Our target is an AA1-like domain-containing protein from Colletotrichum.

Here is its sequence: MQLFSTLLLLVPALASPVARRQEEATCSQKSAKVPEWTLTGFDYHASYTFTTPAHQNSWGYISFNVSNPVLDYDVACSAASSQLSDFFYGDQVYTCSPPVGQSAATSFTWSYPERALTLNQSWTCNDDPSYPTRFTARGDAVADLQCEETSWENSNWTLGQVYSQRNINCGIITLPTPVKAISATA

And here is the starting minibinder: MKKKITIEVEFNDDISDEEKGEISYLFLIALRRARGNDKLLKEIIRIIKEYTSYIKAIVEDEED

Modelled complex:
Amino acid sequence: MQLFSTLLLLVPALASPVARRQEEATCSQKSAKVPEWTLTGFDYHASYTFTTPAHQNSWGYISFNVSNPVLDYDVACSAASSQLSDFFYGDQVYTCSPPVGQSAATSFTWSYPERALTLNQSWTCNDDPSYPTRFTARGDAVADLQCEETSWENSNWTLGQVYSQRNINCGIITLPTPVKAISATA
Amino acid sequence: MKKKITIEVEFNDDISDEEKGEISYLFLIALRRARGNDKLLKEIIRIIKEYTSYIKAIVEDEED
């Protein structure tokens, strides 16, 4: 890239604070570099249970942990849905659970038909006590799931027994999730 | 007496890691040093805009 970049026009004005003390990046420095999340233990599974040939009690389950390189803790995310036929359509926001005493507000959407996840997370950096900085990041990813179905039907079914069950299990993956948008207030 | 800065960006899909690093440097400078200097803030925002599909910046006074 030629010197067309206007970023060079501002570097001389700001060079002195950056050049000095490079022991460890601060919370704000890490956040400003736009981290990538790693979602670990990413698990989708579902069970379609028919209690009669005409009636079902079926559920889908999603769970994962969010690892943010700026934070020294993970955030647990999970949800369950009975919305037939695919349970998760990307139209509902689910709230995650930070560890007790931690405040990284985290939420997600999940679409099984599209294998699409969106993630939002907010956190606060206090490395400048005069100007606490709140960051909010958003990103998305497509999960490459390898799902297996198993099924079973009771050919001698009578009232009071389970009629059939179909299970979907997609294994457990690790899902890198890039940040596409970030905001900060200080 | 104190000014509050909010900056929100959405990056272009083709942004490189080097460009992200340069933007993060300017982003941090705007948050920490451009408060009360509208000309500097506007120049930083104009530069970051070249690498984003969306940018918004708001400066508000607190306790005037």

Every structure is computed, and every binding outcome is a prediction from a modelled interface rather than a measurement.

We begin with T6K in the binder's first strand. Relative to the starting design, it makes a better predicted binder. The threonine hydrogen-bonds to target T185, whereas lysine rests against that residue, and binder F11 picks up a contact with target K180. That hydrogen bond seems dispensable, perhaps offset by the extra packing. This variant becomes the template, the best design so far, on which further edits are made.

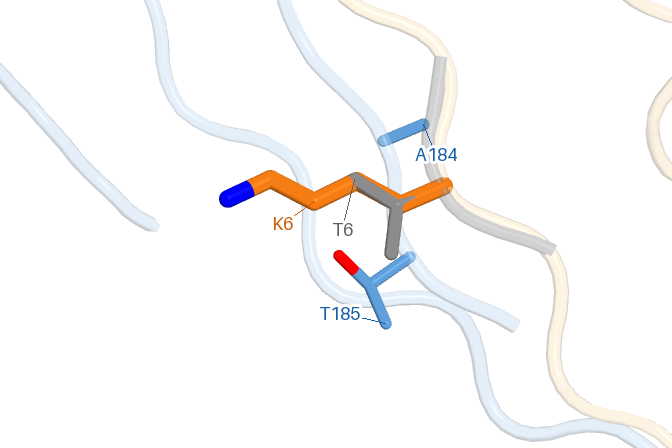
T6K beside target A184 and T185, with the old side chain in gray, the new one in orange and target residues in blue. The close-ups each come from a single predicted structure, whose polar contacts are dashed; the text follows the consensus of the predictions, so the two can differ.

Next is E8N, on the same strand. From what the model says, it likely diminishes binding a great deal. The glutamate lies against target S183, but with the shorter, neutral asparagine, the binder finds no reliable placement. Length or charge may matter, though one modest contact hardly explains so much. We keep E8.

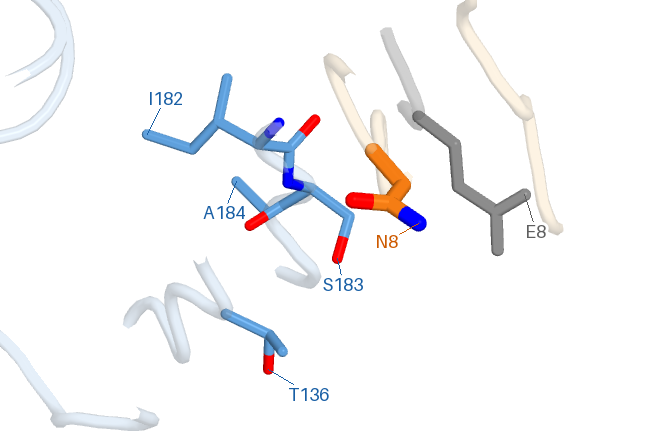
E8N laid onto the template's pose, near target I182, S183 and A184.

Now take K3R, I5A, G21A and L26A together. My guess, going by the prediction, is that they weaken binding sharply. Binder position 3 only grazes target A186 either way, and helix positions 21 and 26 make no lasting target contact. Alanine at 5 keeps the backbone hydrogen bond to target A186 but loses isoleucine's packing there. The binder shifts, and its F11 leaves target V34. Lost hydrophobic bulk may be responsible, but we cannot single out an edit, and the template stays.

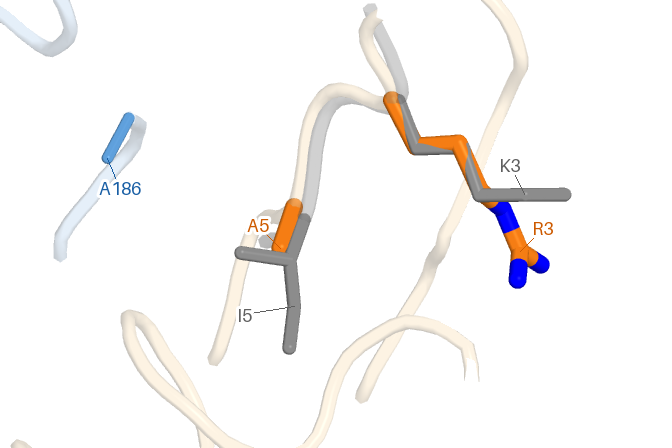
I5A and K3R near target A186, with the old binder laid onto the new pose.

Another variant combines K4R, V9L, G21Q and L26E. Against the target, it is predicted to perform better than the template. On the strand, arginine at 4 trades lysine's contact with target T185 for packing on A186 and a hydrogen bond to the P132 backbone. Leucine at 9 keeps the backbone bond to target I182 and adds side-chain packing there, although binder F11 loses its own contact with that residue.

On the helix, glutamine at 21 reaches the backbone of target K33, which glycine did not, while position 26 stays clear of the target. Longer side chains plausibly help by bridging gaps, but the credit belongs to the set. All four edits enter the template.

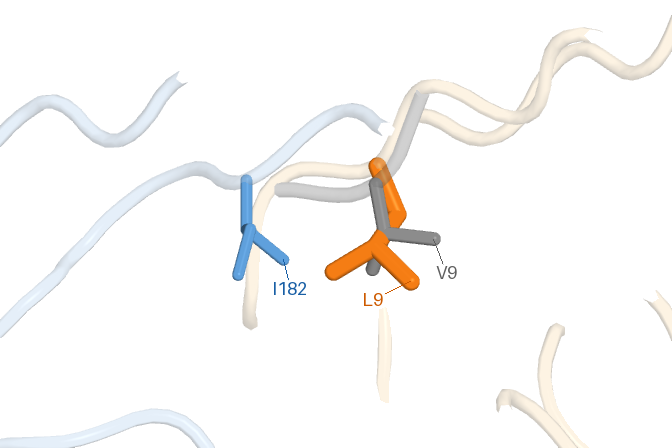
V9L beside target I182.

Consider F11M, D13Y, L28F and R35L. The predicted verdict is a large regression from the template. There, binder F11 packs against target V34 and K180, binder L28 against the target helix at S28, Q29 and A32, and binder R35 against target Y131; D13 has no regular partner. The variant cannot be docked with any certainty. Reshaping three contacting side chains at once may be too much, and we keep none of these edits.

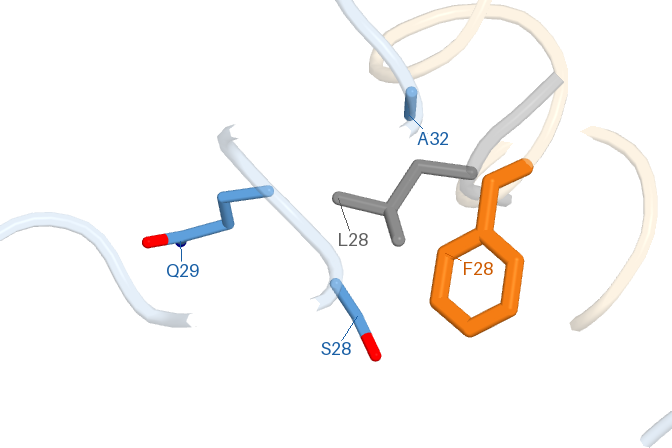
L28F laid onto the template's pose, beside target S28, Q29 and A32.

We return to E8N, now on the updated template. Introduced here, it gives a predicted affinity that is badly compromised. Asparagine still touches target S183, as glutamate does, but the binder moves. Despite some new contacts, its K2, I5 and L9 lose their packing on target Y131, A186 and I182, respectively. With the same result in two backgrounds, I infer that glutamate helps position the strand, though the contacts do not show how. E8 stays.

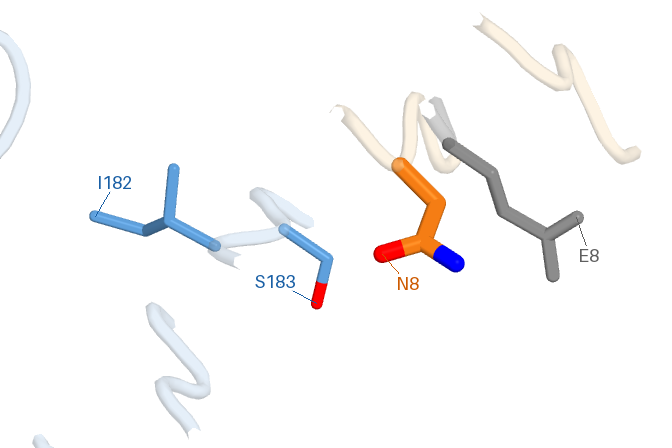
E8N near target I182 and S183, with the old binder laid onto the new pose.

What about I5D, S24A, L28F and L31Y? Relative to the template, they make a far poorer predicted binder. In the template, these binder positions touch the target at A186 (from 5), K33 (from 24), S28, Q29 and A32 (from 28), and F135 and A184 (from 31). No dependable complex emerges for the variant. A charge at a hydrophobic contact and bulky rings in place of leucines are both plausible causes. The template is unchanged.

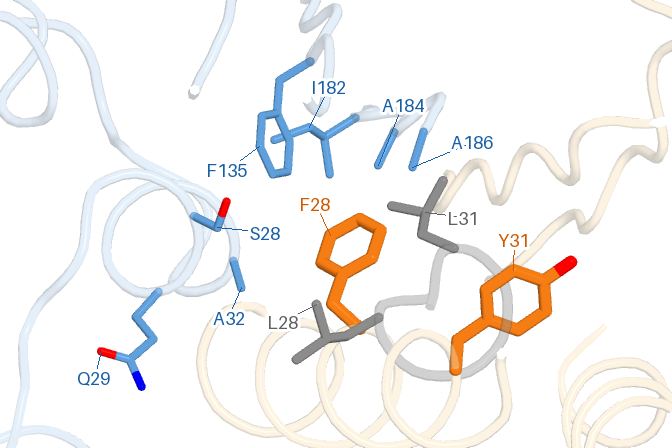
L28F and L31Y among target S28, Q29, A32, F135 and A184.

K6T restores the starting residue at binder position 6. From what the model says, it likely diminishes binding severely. Lysine now only brushes target A184 and T185, yet with threonine the binder has no trustworthy position. The contacts do not explain this, but both comparisons favor lysine, so we retain it.

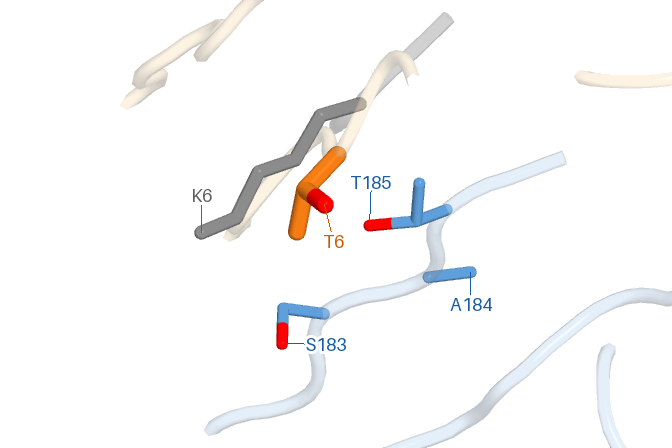
K6T laid onto the template's pose, near target S183, A184 and T185.

Moving to the binder's first helix, we have D17Q. My guess from the modelling is that it weakens binding greatly. Aspartate has no persistent target contact, while glutamine hydrogen-bonds to the backbone of target V34. But the binder shifts, and its I5, F27 and L31 lose contact with target A186, A32 and F135, respectively. The new bond may come at the price of more useful packing. We keep D17.

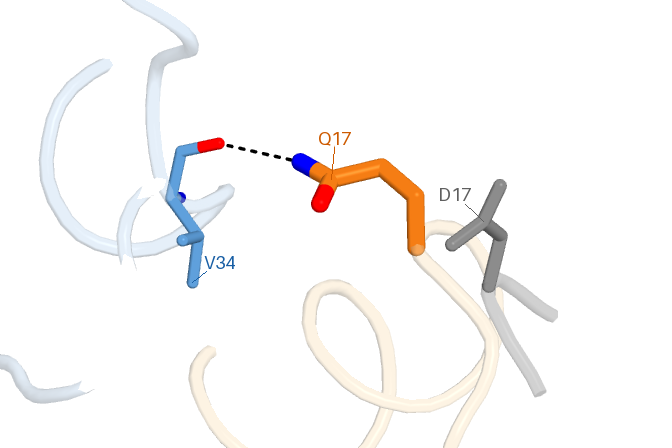
D17Q near target V34, with the old binder laid onto the new pose.

In the loop after that helix comes R35K. Against the target, this variant is predicted to perform far worse than the template. Arginine lies against target Y131, whereas the lysine variant yields no convincing complex. Both are positive, so arginine's reach or its flat guanidinium group, well suited to an aromatic ring, may be what counts. R35 remains.

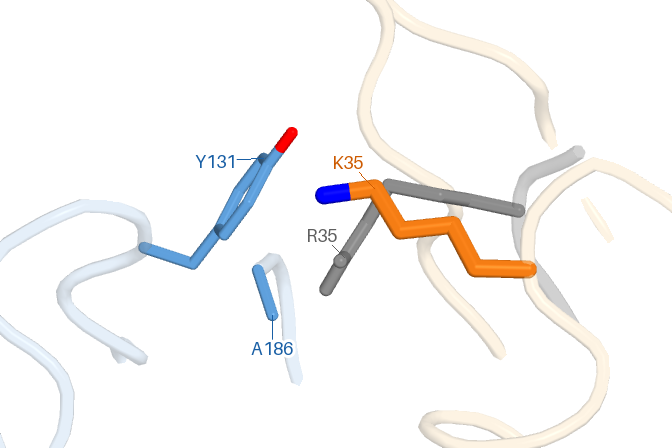
R35K laid onto the template's pose, near target Y131 and A186.

Back on the strand, take L9Y. The predicted result is a large step down from the template. Leucine both packs against target I182 and pairs with its backbone; with tyrosine, the binder's placement becomes uncertain. The ring could be too large, or its hydroxyl awkward in a hydrophobic spot. We keep leucine.

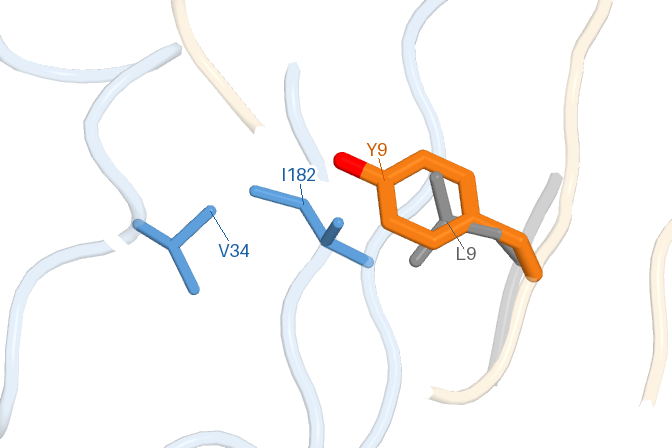
L9Y laid onto the template's pose, near target V34 and I182.

L9F puts a ring there without the hydroxyl. Introduced into the binder, it gives a predicted affinity that is heavily compromised. Again, leucine's fit against target I182 gives way to an unresolved complex. Since valine and leucine are both accommodated, ring size or shape is a likelier problem than polarity. L9 stays.

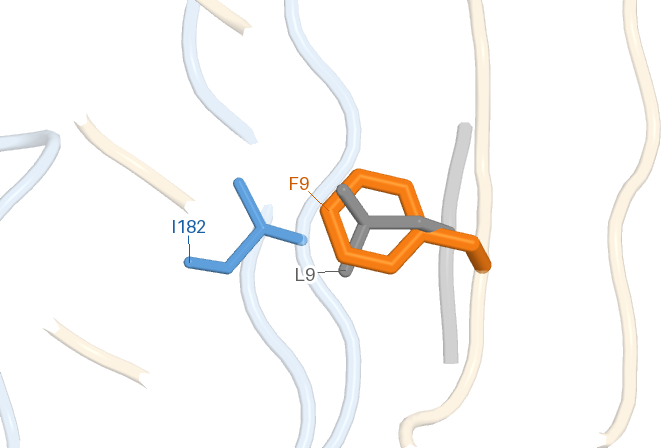
L9F beside target I182.

Now L28I, in the binder's helix. Relative to the template, it makes a much poorer predicted binder. Isoleucine keeps leucine's contacts with target S28 and A32 but loses Q29. As the binder shifts, its K2 lets go of target S130 and Y131, and its I5 stops packing on A186. The two side chains are isomers, so branching near the backbone may spoil the fit between the helices. We keep L28.

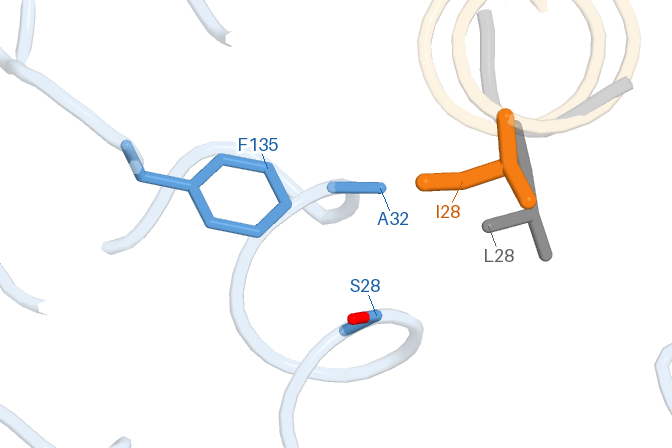
L28I near target S28, A32 and F135, with the old binder laid onto the new pose.

Here are K3Q, K6I, E8S and L9I, all on the strand. From what the model says, they likely diminish binding by a wide margin. The template's two lysines only skim the target, while its E8 and L9 pack against target S183 and I182. The variant has no credible bound arrangement. Positions 6, 8 and 9 have each proved sensitive alone, so I cannot assign blame, and the template stands.

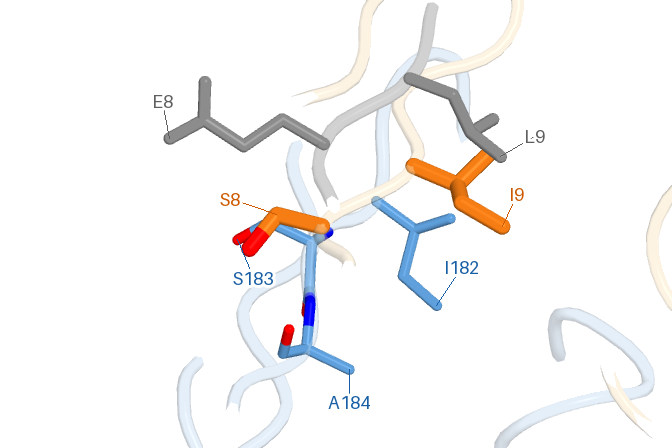
L9I and E8S laid onto the template's pose, near target I182, S183 and A184.

Next come E8Q, S24T, F27M and L28M. My guess, based on the computed result, is that they weaken binding. Glutamine at 8 still touches target S183, and binder position 24 switches from target K33 to A32. Methionine at 27 keeps target I182 and A184 but loses A32, while methionine at 28 leaves the target helix for F135. The binder shifts, perhaps because flexible methionines hold that helix less well, though the edits are not separated. None is kept.

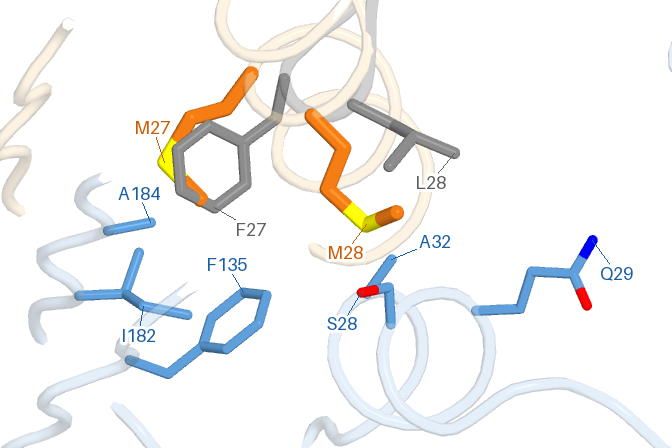
F27M and L28M near target S28, Q29, A32, F135, I182 and A184, with the old binder laid onto the new pose.

Now consider R4M, E8K, E10W and F11E. The prediction is a large regression from the template. Methionine at 4 keeps target A186 but loses the hydrogen bond to P132, and lysine at 8 hardly reaches target S183. Tryptophan at 10 gives up glutamate's salt bridges to target R138 and K180 and pairs with the I182 backbone, as binder L9 does in the template. Glutamate at 11 takes over the R138 bridge, without phenylalanine's packing on target V34. The strand appears to slip out of register, perhaps following the swapped pattern of charged and hydrophobic residues. We keep the template.

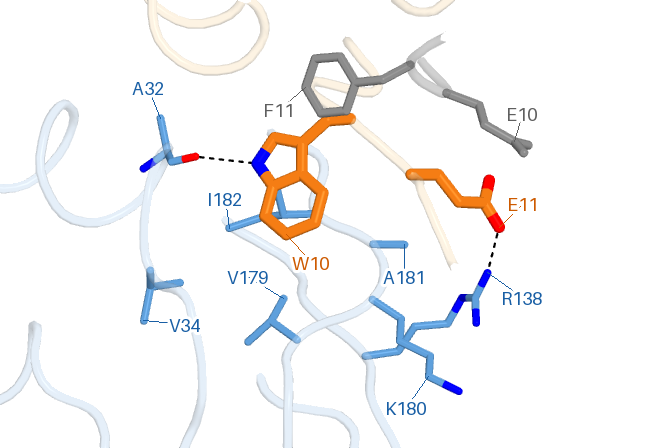
E10W and F11E near target V34, R138, K180 and I182, with the old binder laid onto the new pose.

The best design overall therefore carries K4R, T6K, V9L, G21Q and L26E, and it is predicted to bind far better than the start.

Here is its sequence: MKKRIKIELEFNDDISDEEKQEISYEFLIALRRARGNDKLLKEIIRIIKEYTSYIKAIVEDEED

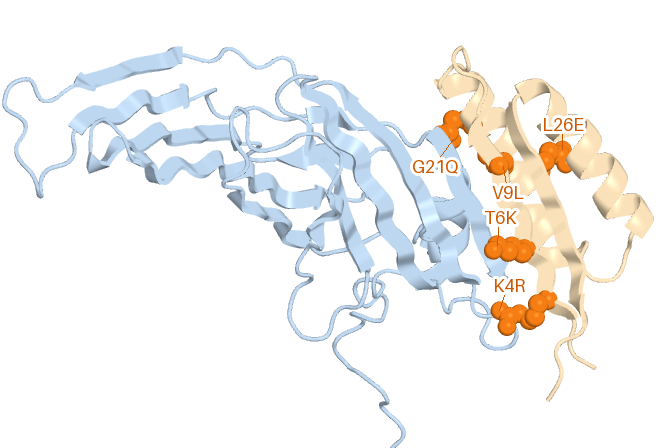
The final complex, with the target pale blue, the binder pale orange and side chains that differ from the start as orange spheres.

So what does this target want? The predictions favor an edge strand whose positions 5, 7, 9 and 11 pair with the target backbone at A186, A184, I182 and K180. Along it, they favor isoleucine at 5, a medium aliphatic side chain at 9, phenylalanine at 11, and glutamate at 10 facing target R138 and K180. Lysine at 6 and glutamate at 8 are also preferred, for reasons the contacts leave unclear.

The binder's helix supplies hydrophobic packing, with F27, L28 and L31 covering target A32, F135, I182 and A184 between them. Around the edges, the best design uses long polar side chains: K2, R4, K20 and Q21 bond to the target backbone, R32 pairs with target D127, and R35 rests on target Y131.

The predictions argue against aromatic rings at binder position 9, threonine at 6, asparagine at 8, glutamine at 17, isoleucine at 28 and lysine at 35. Above all, they favor preserving the strand's register and the helix's fit, since even a conservative edit or an added hydrogen bond can accompany lost packing elsewhere.